# Minibinder edits against a CHY-type domain-containing protein

The target was a CHY-type domain-containing protein from Debaryomycetaceae.

Target sequence: MSDSPKIISTQQVISPDLTLKGQLVDKHSRCIHYHTTIDIIALKYKCCQTYYPCFQCHQELTNHKVEKYNLTDLESIKVVLCGECYNELLFDEYKNNQMKCVYCHHEFNPGCSLHYDLYFDI

Starting binder: GPYSEAEIEAMFREHIAIYREVADDPELMPESDRANEIAQRAGPDAYMPEILRLERELLRRARQ

Modelled complex:
Amino acid sequence: MSDSPKIISTQQVISPDLTLKGQLVDKHSRCIHYHTTIDIIALKYKCCQTYYPCFQCHQELTNHKVEKYNLTDLESIKVVLCGECYNELLFDEYKNNQMKCVYCHHEFNPGCSLHYDLYFDI
Amino acid sequence: GPYSEAEIEAMFREHIAIYREVADDPELMPESDRANEIAQRAGPDAYMPEILRLERELLRRARQ
């Protein structure tokens, strides 16, 4: 017997320029695929200019090919959303603060670092 | 628009503070979602003042 969280929506508009899409189970970027306490980030995809909690959410909800931000893009484009405080982060801000949000200090899942190549052209 | 960059930034911070306060409240979350739908229909230049008006009213009613 399997217990899973319930999807509450597939889209969350936080403001006109800040939309999160996914198989969302709360308002904090947790999805049906990843929903522990520290699963609170979303990543911005270049192909659609939209945040998703994980790669699988993006693949399930879109029909387009993935385009990834490159190293030059990552110097100036915010690509990580903290689902706790709703601040956007540069990749360096996300990566270089001991897996905690630079603004609200909530812990991030360090396991995401094993899959950066799914999200970015680096 | 009629607002300075500093005014828009301050409005955005207030919006996010209210949004965080209601995000986990099962009674307020649906009202917050509806307020966001209404504010989005007002258009991008009117969004910030409209969402704040609706969110301030939402909190006022919730605190009665």

All structures and effects on binding described here were computed, not measured.

## N to F at position 36

For the binder carrying N to F at position 36, predicted association was strongly disfavored relative to the baseline, initially the starting binder. N36, on helix 2, had hydrogen-bonded to the backbone of target V13, which phenylalanine's side chain cannot do. The variant had no reliable pose to confirm that explanation, and it was dropped.

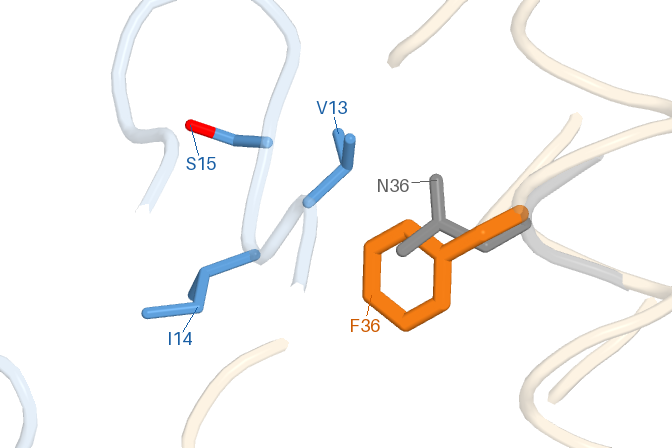
N to F at position 36 on the baseline's pose near target V13, I14 and S15, with the old side chain gray, the new orange and target residues blue. Dashes in these pictures mark polar contacts in a single prediction; a bond that most other predictions lack is treated as absent in the text.

## A to E at position 6, H to L at position 15, Q to E at position 40

Under this variant, modelled interaction was heavily disfavored, and no dependable pose emerged. Binder A6 had made no steady contact, H15 had hydrogen-bonded to the backbone of target I14, and Q40 had rested against target V13. Losing that bond or placing a charge beside valine could each have hurt. None was kept.

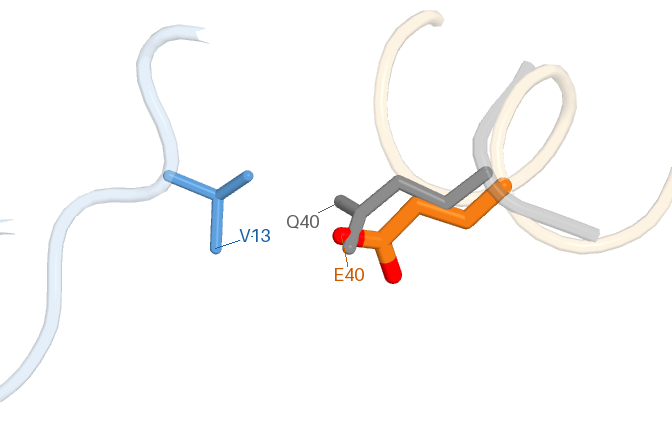
Q to E at position 40 on the baseline's pose, beside target V13.

## R to K at position 20, D to S at position 24, Q to N at position 40

With these edits, we saw much looser predicted binding, and the baseline stayed. Binder R20 had formed a salt bridge and a backbone hydrogen bond with target E84 while lying against C85 and Y86. Binder D24 had hydrogen-bonded to target H28. All three replacements were shorter and may have fallen short of their partners, but the variant could not be placed with confidence.

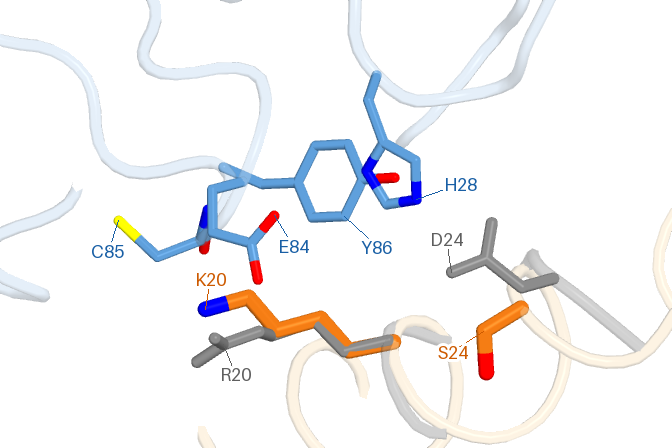
R to K at position 20 and D to S at position 24 on the baseline's pose, with target H28, E84, C85 and Y86.

## Y to F at position 47

For the binder carrying Y to F at position 47, predicted association was strongly favored over the baseline. On helix 3, Y47 had packed against target S15 and P16, and F47 also reached V13 and I14. Removing the hydroxyl probably let the ring settle against this largely nonpolar stretch without burying an unpaired polar group. This variant became the baseline.

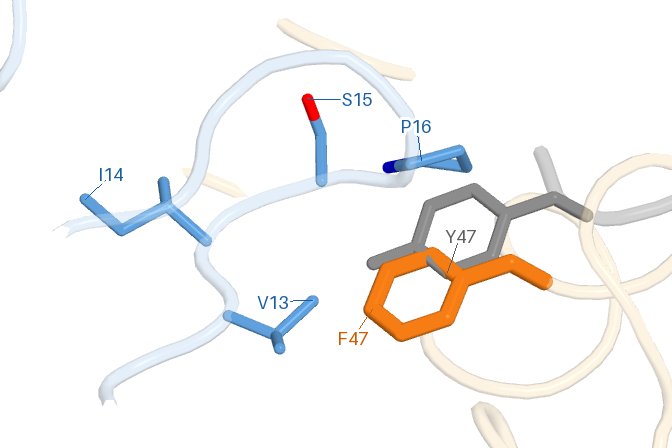
Y to F at position 47, with target V13 through P16.

## P to L at position 44

Under the P to L edit at position 44, modelled interaction was sharply disfavored. Binder P44 had only grazed target P16, and the variant gave no trustworthy pose, so contacts explained little. Proline's rigidity may have helped shape the start of helix 3, and it was retained.

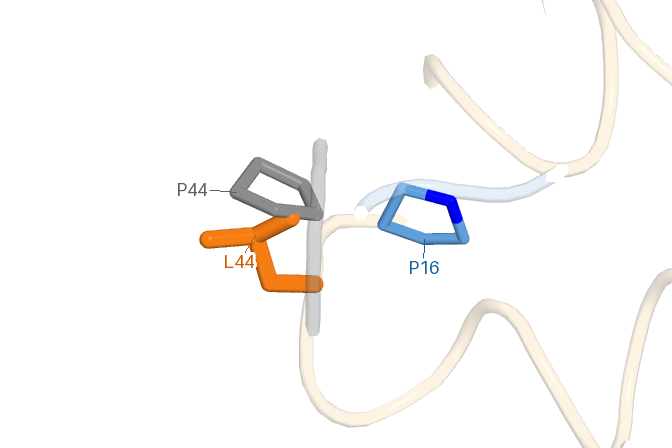
P to L at position 44, near target P16.

## A to V at position 23

With A to V at position 23, predicted binding held about steady. The larger side chain on helix 1 turned a glancing touch on target K27 into packing, and binder D24 gained packing against target H28. These additions brought no clear benefit, and the baseline was unchanged.

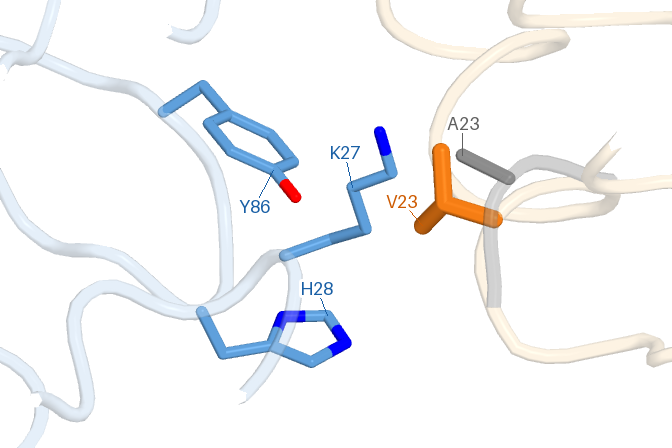
A to V at position 23, with target K27, H28 and Y86.

## A to E at position 17, A to V at position 23, A to G at position 46

For the binder carrying these edits, predicted association was on par with the baseline. Binder V23 again met target K27, while positions 17 and 46 had no steady contact before or after. Binder R13 lost a hydrogen bond to target N87, and binder F47 left target V13 and I14, suggesting those contacts were dispensable. The edits were not carried forward.

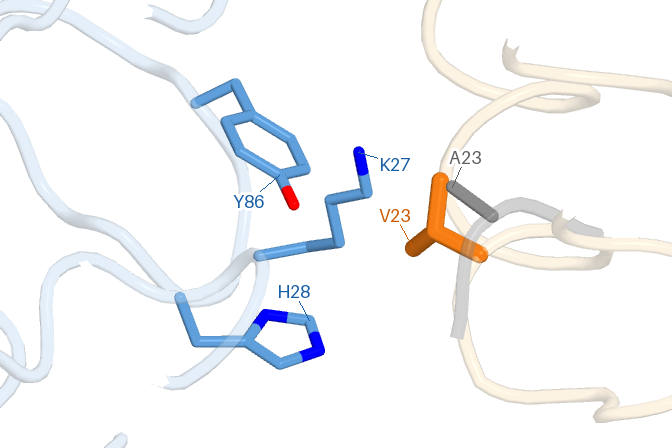
A to V at position 23, beside target K27, H28 and Y86.

## F to R at position 12

Under the F to R edit at position 12, modelled interaction was strongly disfavored. On helix 1, F12 had packed against target S15, whereas R12 hydrogen-bonded to it and formed a salt bridge with target D17. The binder's R13 and F47 lost the same contacts as in the previous variant, so the contacts did not readily explain the decline. The edit was set aside.

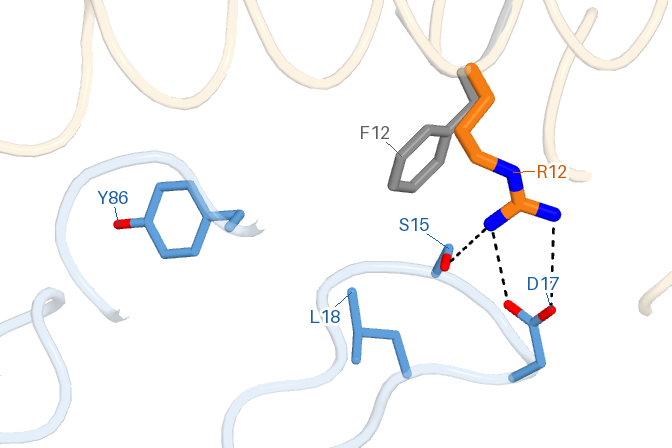
F to R at position 12, with target S15, D17, L18 and Y86.

## A to V at position 23, R to A at position 41, M to Y at position 48

With these edits, we saw tighter predicted binding, and they entered the baseline. Binder Y48 packed against target P16, where methionine had only brushed S15 and P16. Binder V23 met target K27, and position 41 stayed out of steady contact. Aromatic rings stack well on proline, making Y48 a plausible contributor, especially as V23 alone had been neutral. Its effect was not isolated, however.

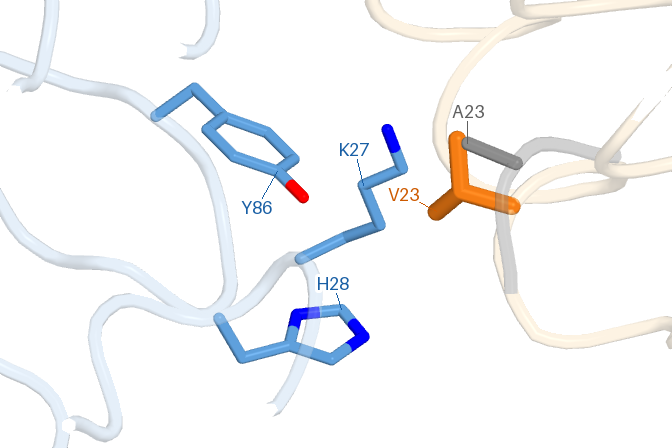
A to V at position 23, near target K27, H28 and Y86.

## H to R at position 15, M to L at position 29, D to T at position 33

For the binder carrying these edits, predicted association fell far below the baseline, with no credible pose. Binder H15 had bonded to the backbone of target I14, while binder M29 and D33 had held target K27 through packing and a salt bridge, respectively. Threonine could not replace that charge, and arginine may have fitted the backbone site poorly. All three were discarded.

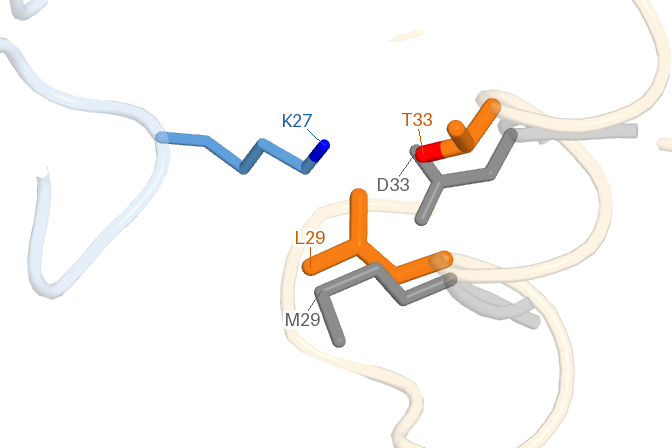
D to T at position 33 and M to L at position 29 on the baseline's pose, beside target K27.

## V to W at position 23, F to Y at position 47, Y to R at position 48

Under this variant, modelled interaction was heavily disfavored and the pose was uncertain. Tryptophan added considerable bulk where valine had met target K27. The other edits restored the hydroxyl near target S15 and P16 and removed a ring from P16. Any of these could have been responsible, and none was kept.

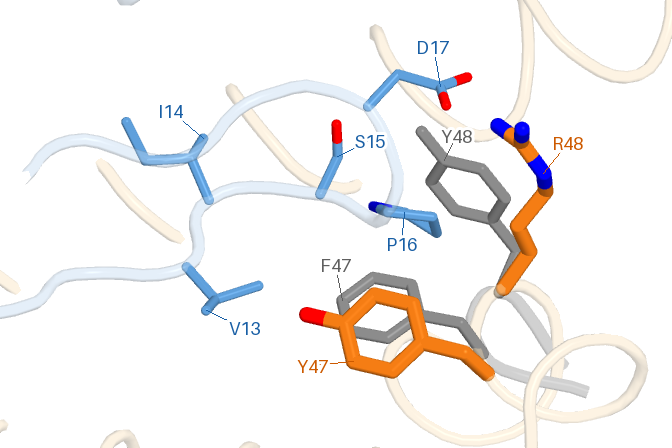
F to Y at position 47 and Y to R at position 48 on the baseline's pose, with target V13 through D17.

## F to R at position 12, S to H at position 32, N to F at position 36

With these edits, predicted binding tightened, and the variant became the baseline. Binder R12 exchanged phenylalanine's packing on target S15 and L18 for salt bridges with target D17 and E88. Binder F36 traded a backbone hydrogen bond for packing along target V13, I14 and S15. Position 32 made no steady contact either way.

Elsewhere, binder Y48 gained a hydrogen bond to target D17, while binder M29 and D33 released target K27. R12 and F36 had each been very unfavorable alone in earlier baselines, so their value apparently depended on each other or on the surrounding edits.

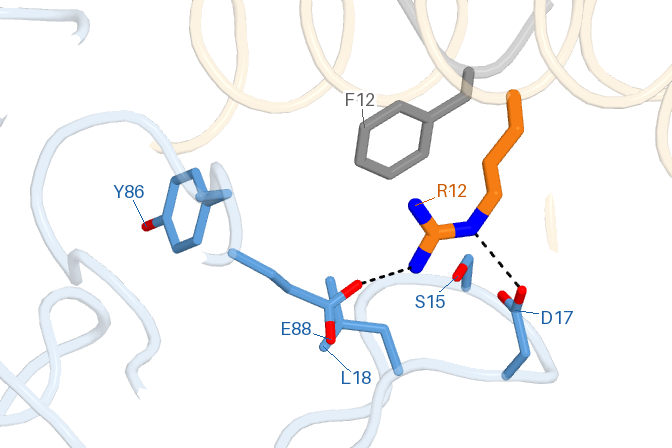
F to R at position 12, with target S15, D17, L18, Y86 and E88.

## E to A at position 5, R to F at position 12, Y to Q at position 48

For the binder carrying these edits, predicted association was strongly disfavored, and the baseline stood. Binder F12 only skimmed target S15 and L18, and Q48 made no steady contact, as was true of either residue at position 5. Both salt bridges from position 12 and the hydrogen bond from position 48 vanished, so leaving target D17 and E88 without these partners was the likely cost.

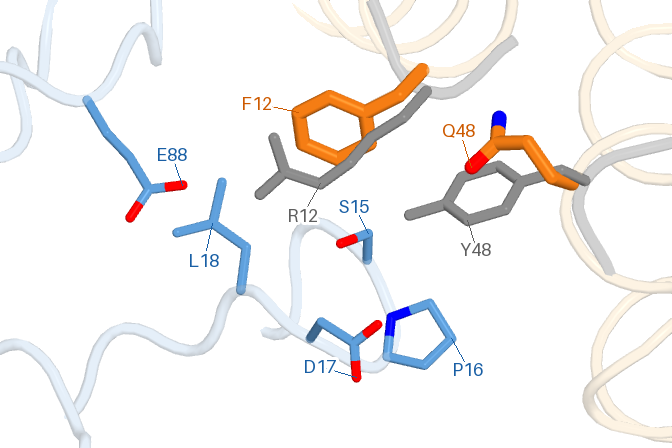
R to F at position 12 and Y to Q at position 48, with target S15 through L18 and E88.

## H to T at position 15, R to N at position 20, F to L at position 47

Under this variant, modelled interaction was greatly weakened. Binder T15 lost histidine's bond to the backbone of target I14, probably being too short. Binder N20 kept the packing on target C85 and Y86 and added a bond to the C85 backbone, while L47 still met target P16. Position 15 was a reasonable but unproven suspect, and the edits were dropped.

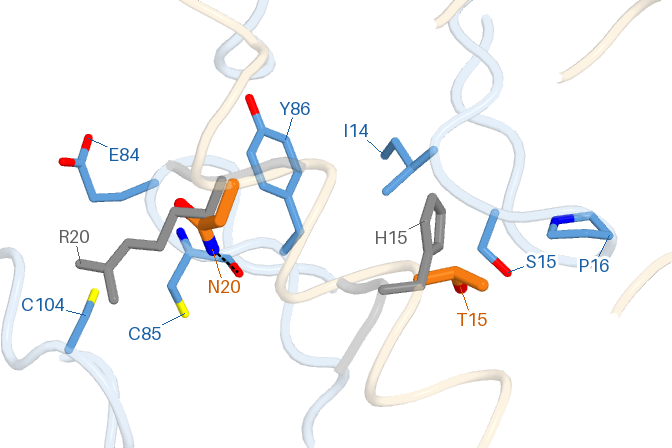
R to N at position 20 and H to T at position 15, with target I14 through P16, E84 through Y86 and C104.

## D to S at position 24, F to L at position 36, F to W at position 47

With these edits, we saw far looser predicted binding, and none was adopted. Binder L36 hardly reached target V13, where phenylalanine had covered V13 through S15. Binder S24 still hydrogen-bonded to target H28 but no longer packed against it. Binder W47 added contact with target S15, while Y48 lost its bond to target D17. Renewed contacts with target K27 apparently did not offset these losses.

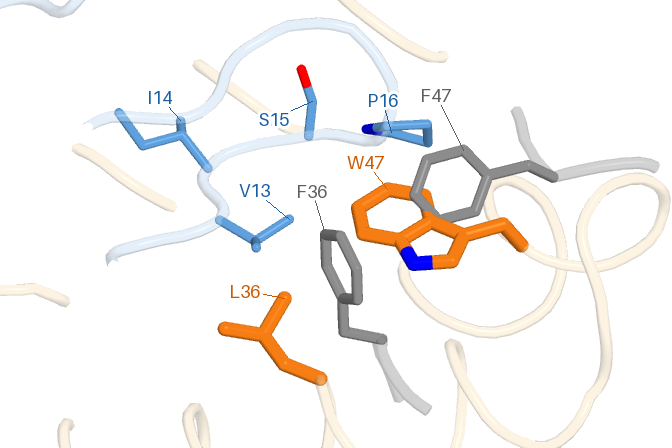
F to L at position 36 and F to W at position 47, with target V13 through P16.

## E to P at position 5, V to M at position 23, F to Y at position 47

For the binder carrying these edits, predicted association was far weaker, leaving the baseline in place. Binder M23 kept valine's contacts with target K27 and Y86, reached H28 and made a backbone hydrogen bond with K27, but binder D24 stopped packing against H28. Binder Y47 still met target P16, and position 5 remained out of contact. Both the longer residue at 23 and the restored hydroxyl at 47 were possible causes.

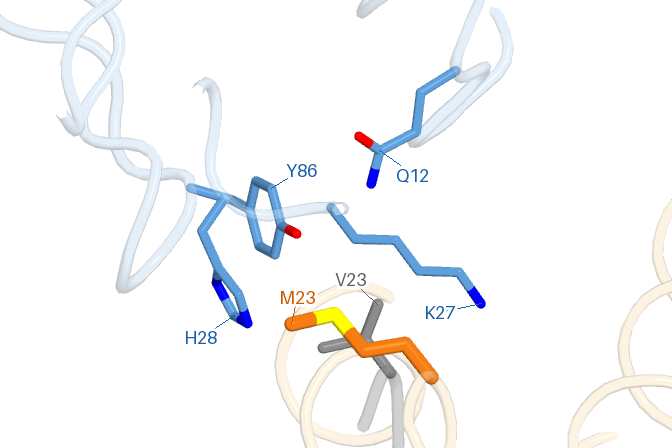
V to M at position 23, with target Q12, K27, H28 and Y86.

## V to M at position 23

Under the V to M edit at position 23 alone, modelled interaction was strongly disfavored, and valine stayed. Methionine added target H28 to the contacts with K27 and Y86, so no lost contact explained the result. Crowding, or the cost of ordering a flexible side chain, may have been responsible. This edit could also account for the previous variant's decline.

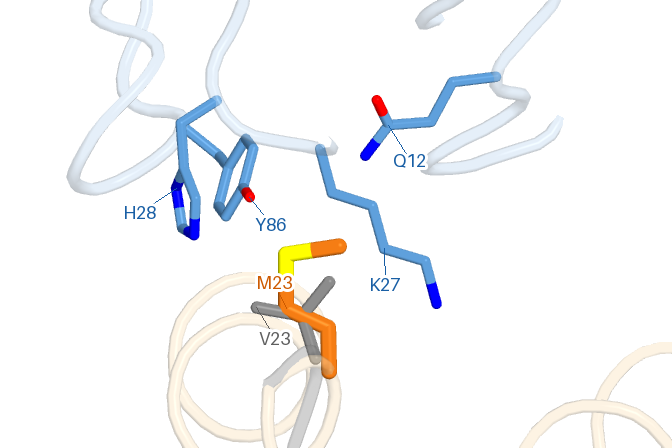
V to M at position 23, among target Q12, K27, H28 and Y86.

## What this target wants from a binder

The best design carried R12, V23, H32, F36, A41, F47 and Y48. It had a confidently modelled interface and was predicted to bind far better than the starting binder.

Final binder: GPYSEAEIEAMRREHIAIYREVVDDPELMPEHDRAFEIAQAAGPDAFYPEILRLERELLRRARQ

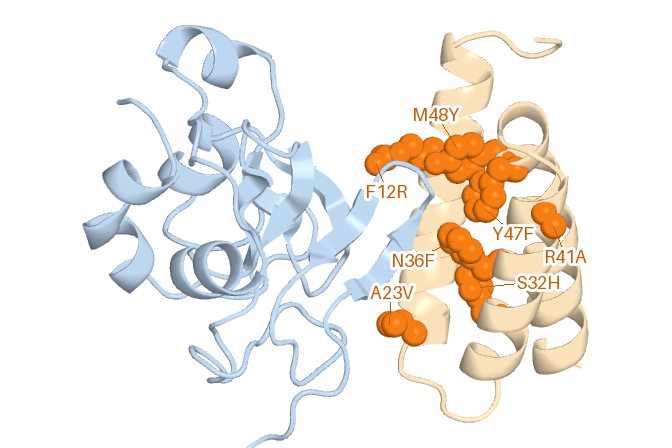
The final complex, with the target pale blue, the binder pale orange and side chains that differ from the start as orange spheres.

The predictions favored aromatic cover along target V13 through P16, supplied by binder F36 and F47, with the clearest evidence for phenylalanine over tyrosine at 47. They also favored a positive charge at binder position 12 for target D17 and E88, and a tyrosine at 48 bonding to D17. R12 and F36 were favorable only as part of a combination.

The rest of the modelled interface relied on binder H15 bonding to the target I14 backbone, Y19 bonding to target Q12, and D24 bonding to target H28. Binder I16, Y19, R20 and V23 packed around target Y86. H15, R20 and D24 were changed only alongside other edits, and I16 and Y19 were never varied, so their individual importance remained uncertain.

The predictions favored a small side chain at binder position 23 and argued against methionine there, leucine in place of P44, and combinations that replaced H15 or removed the ring at 36 or 48. Extra contacts alone did not reliably improve predicted binding.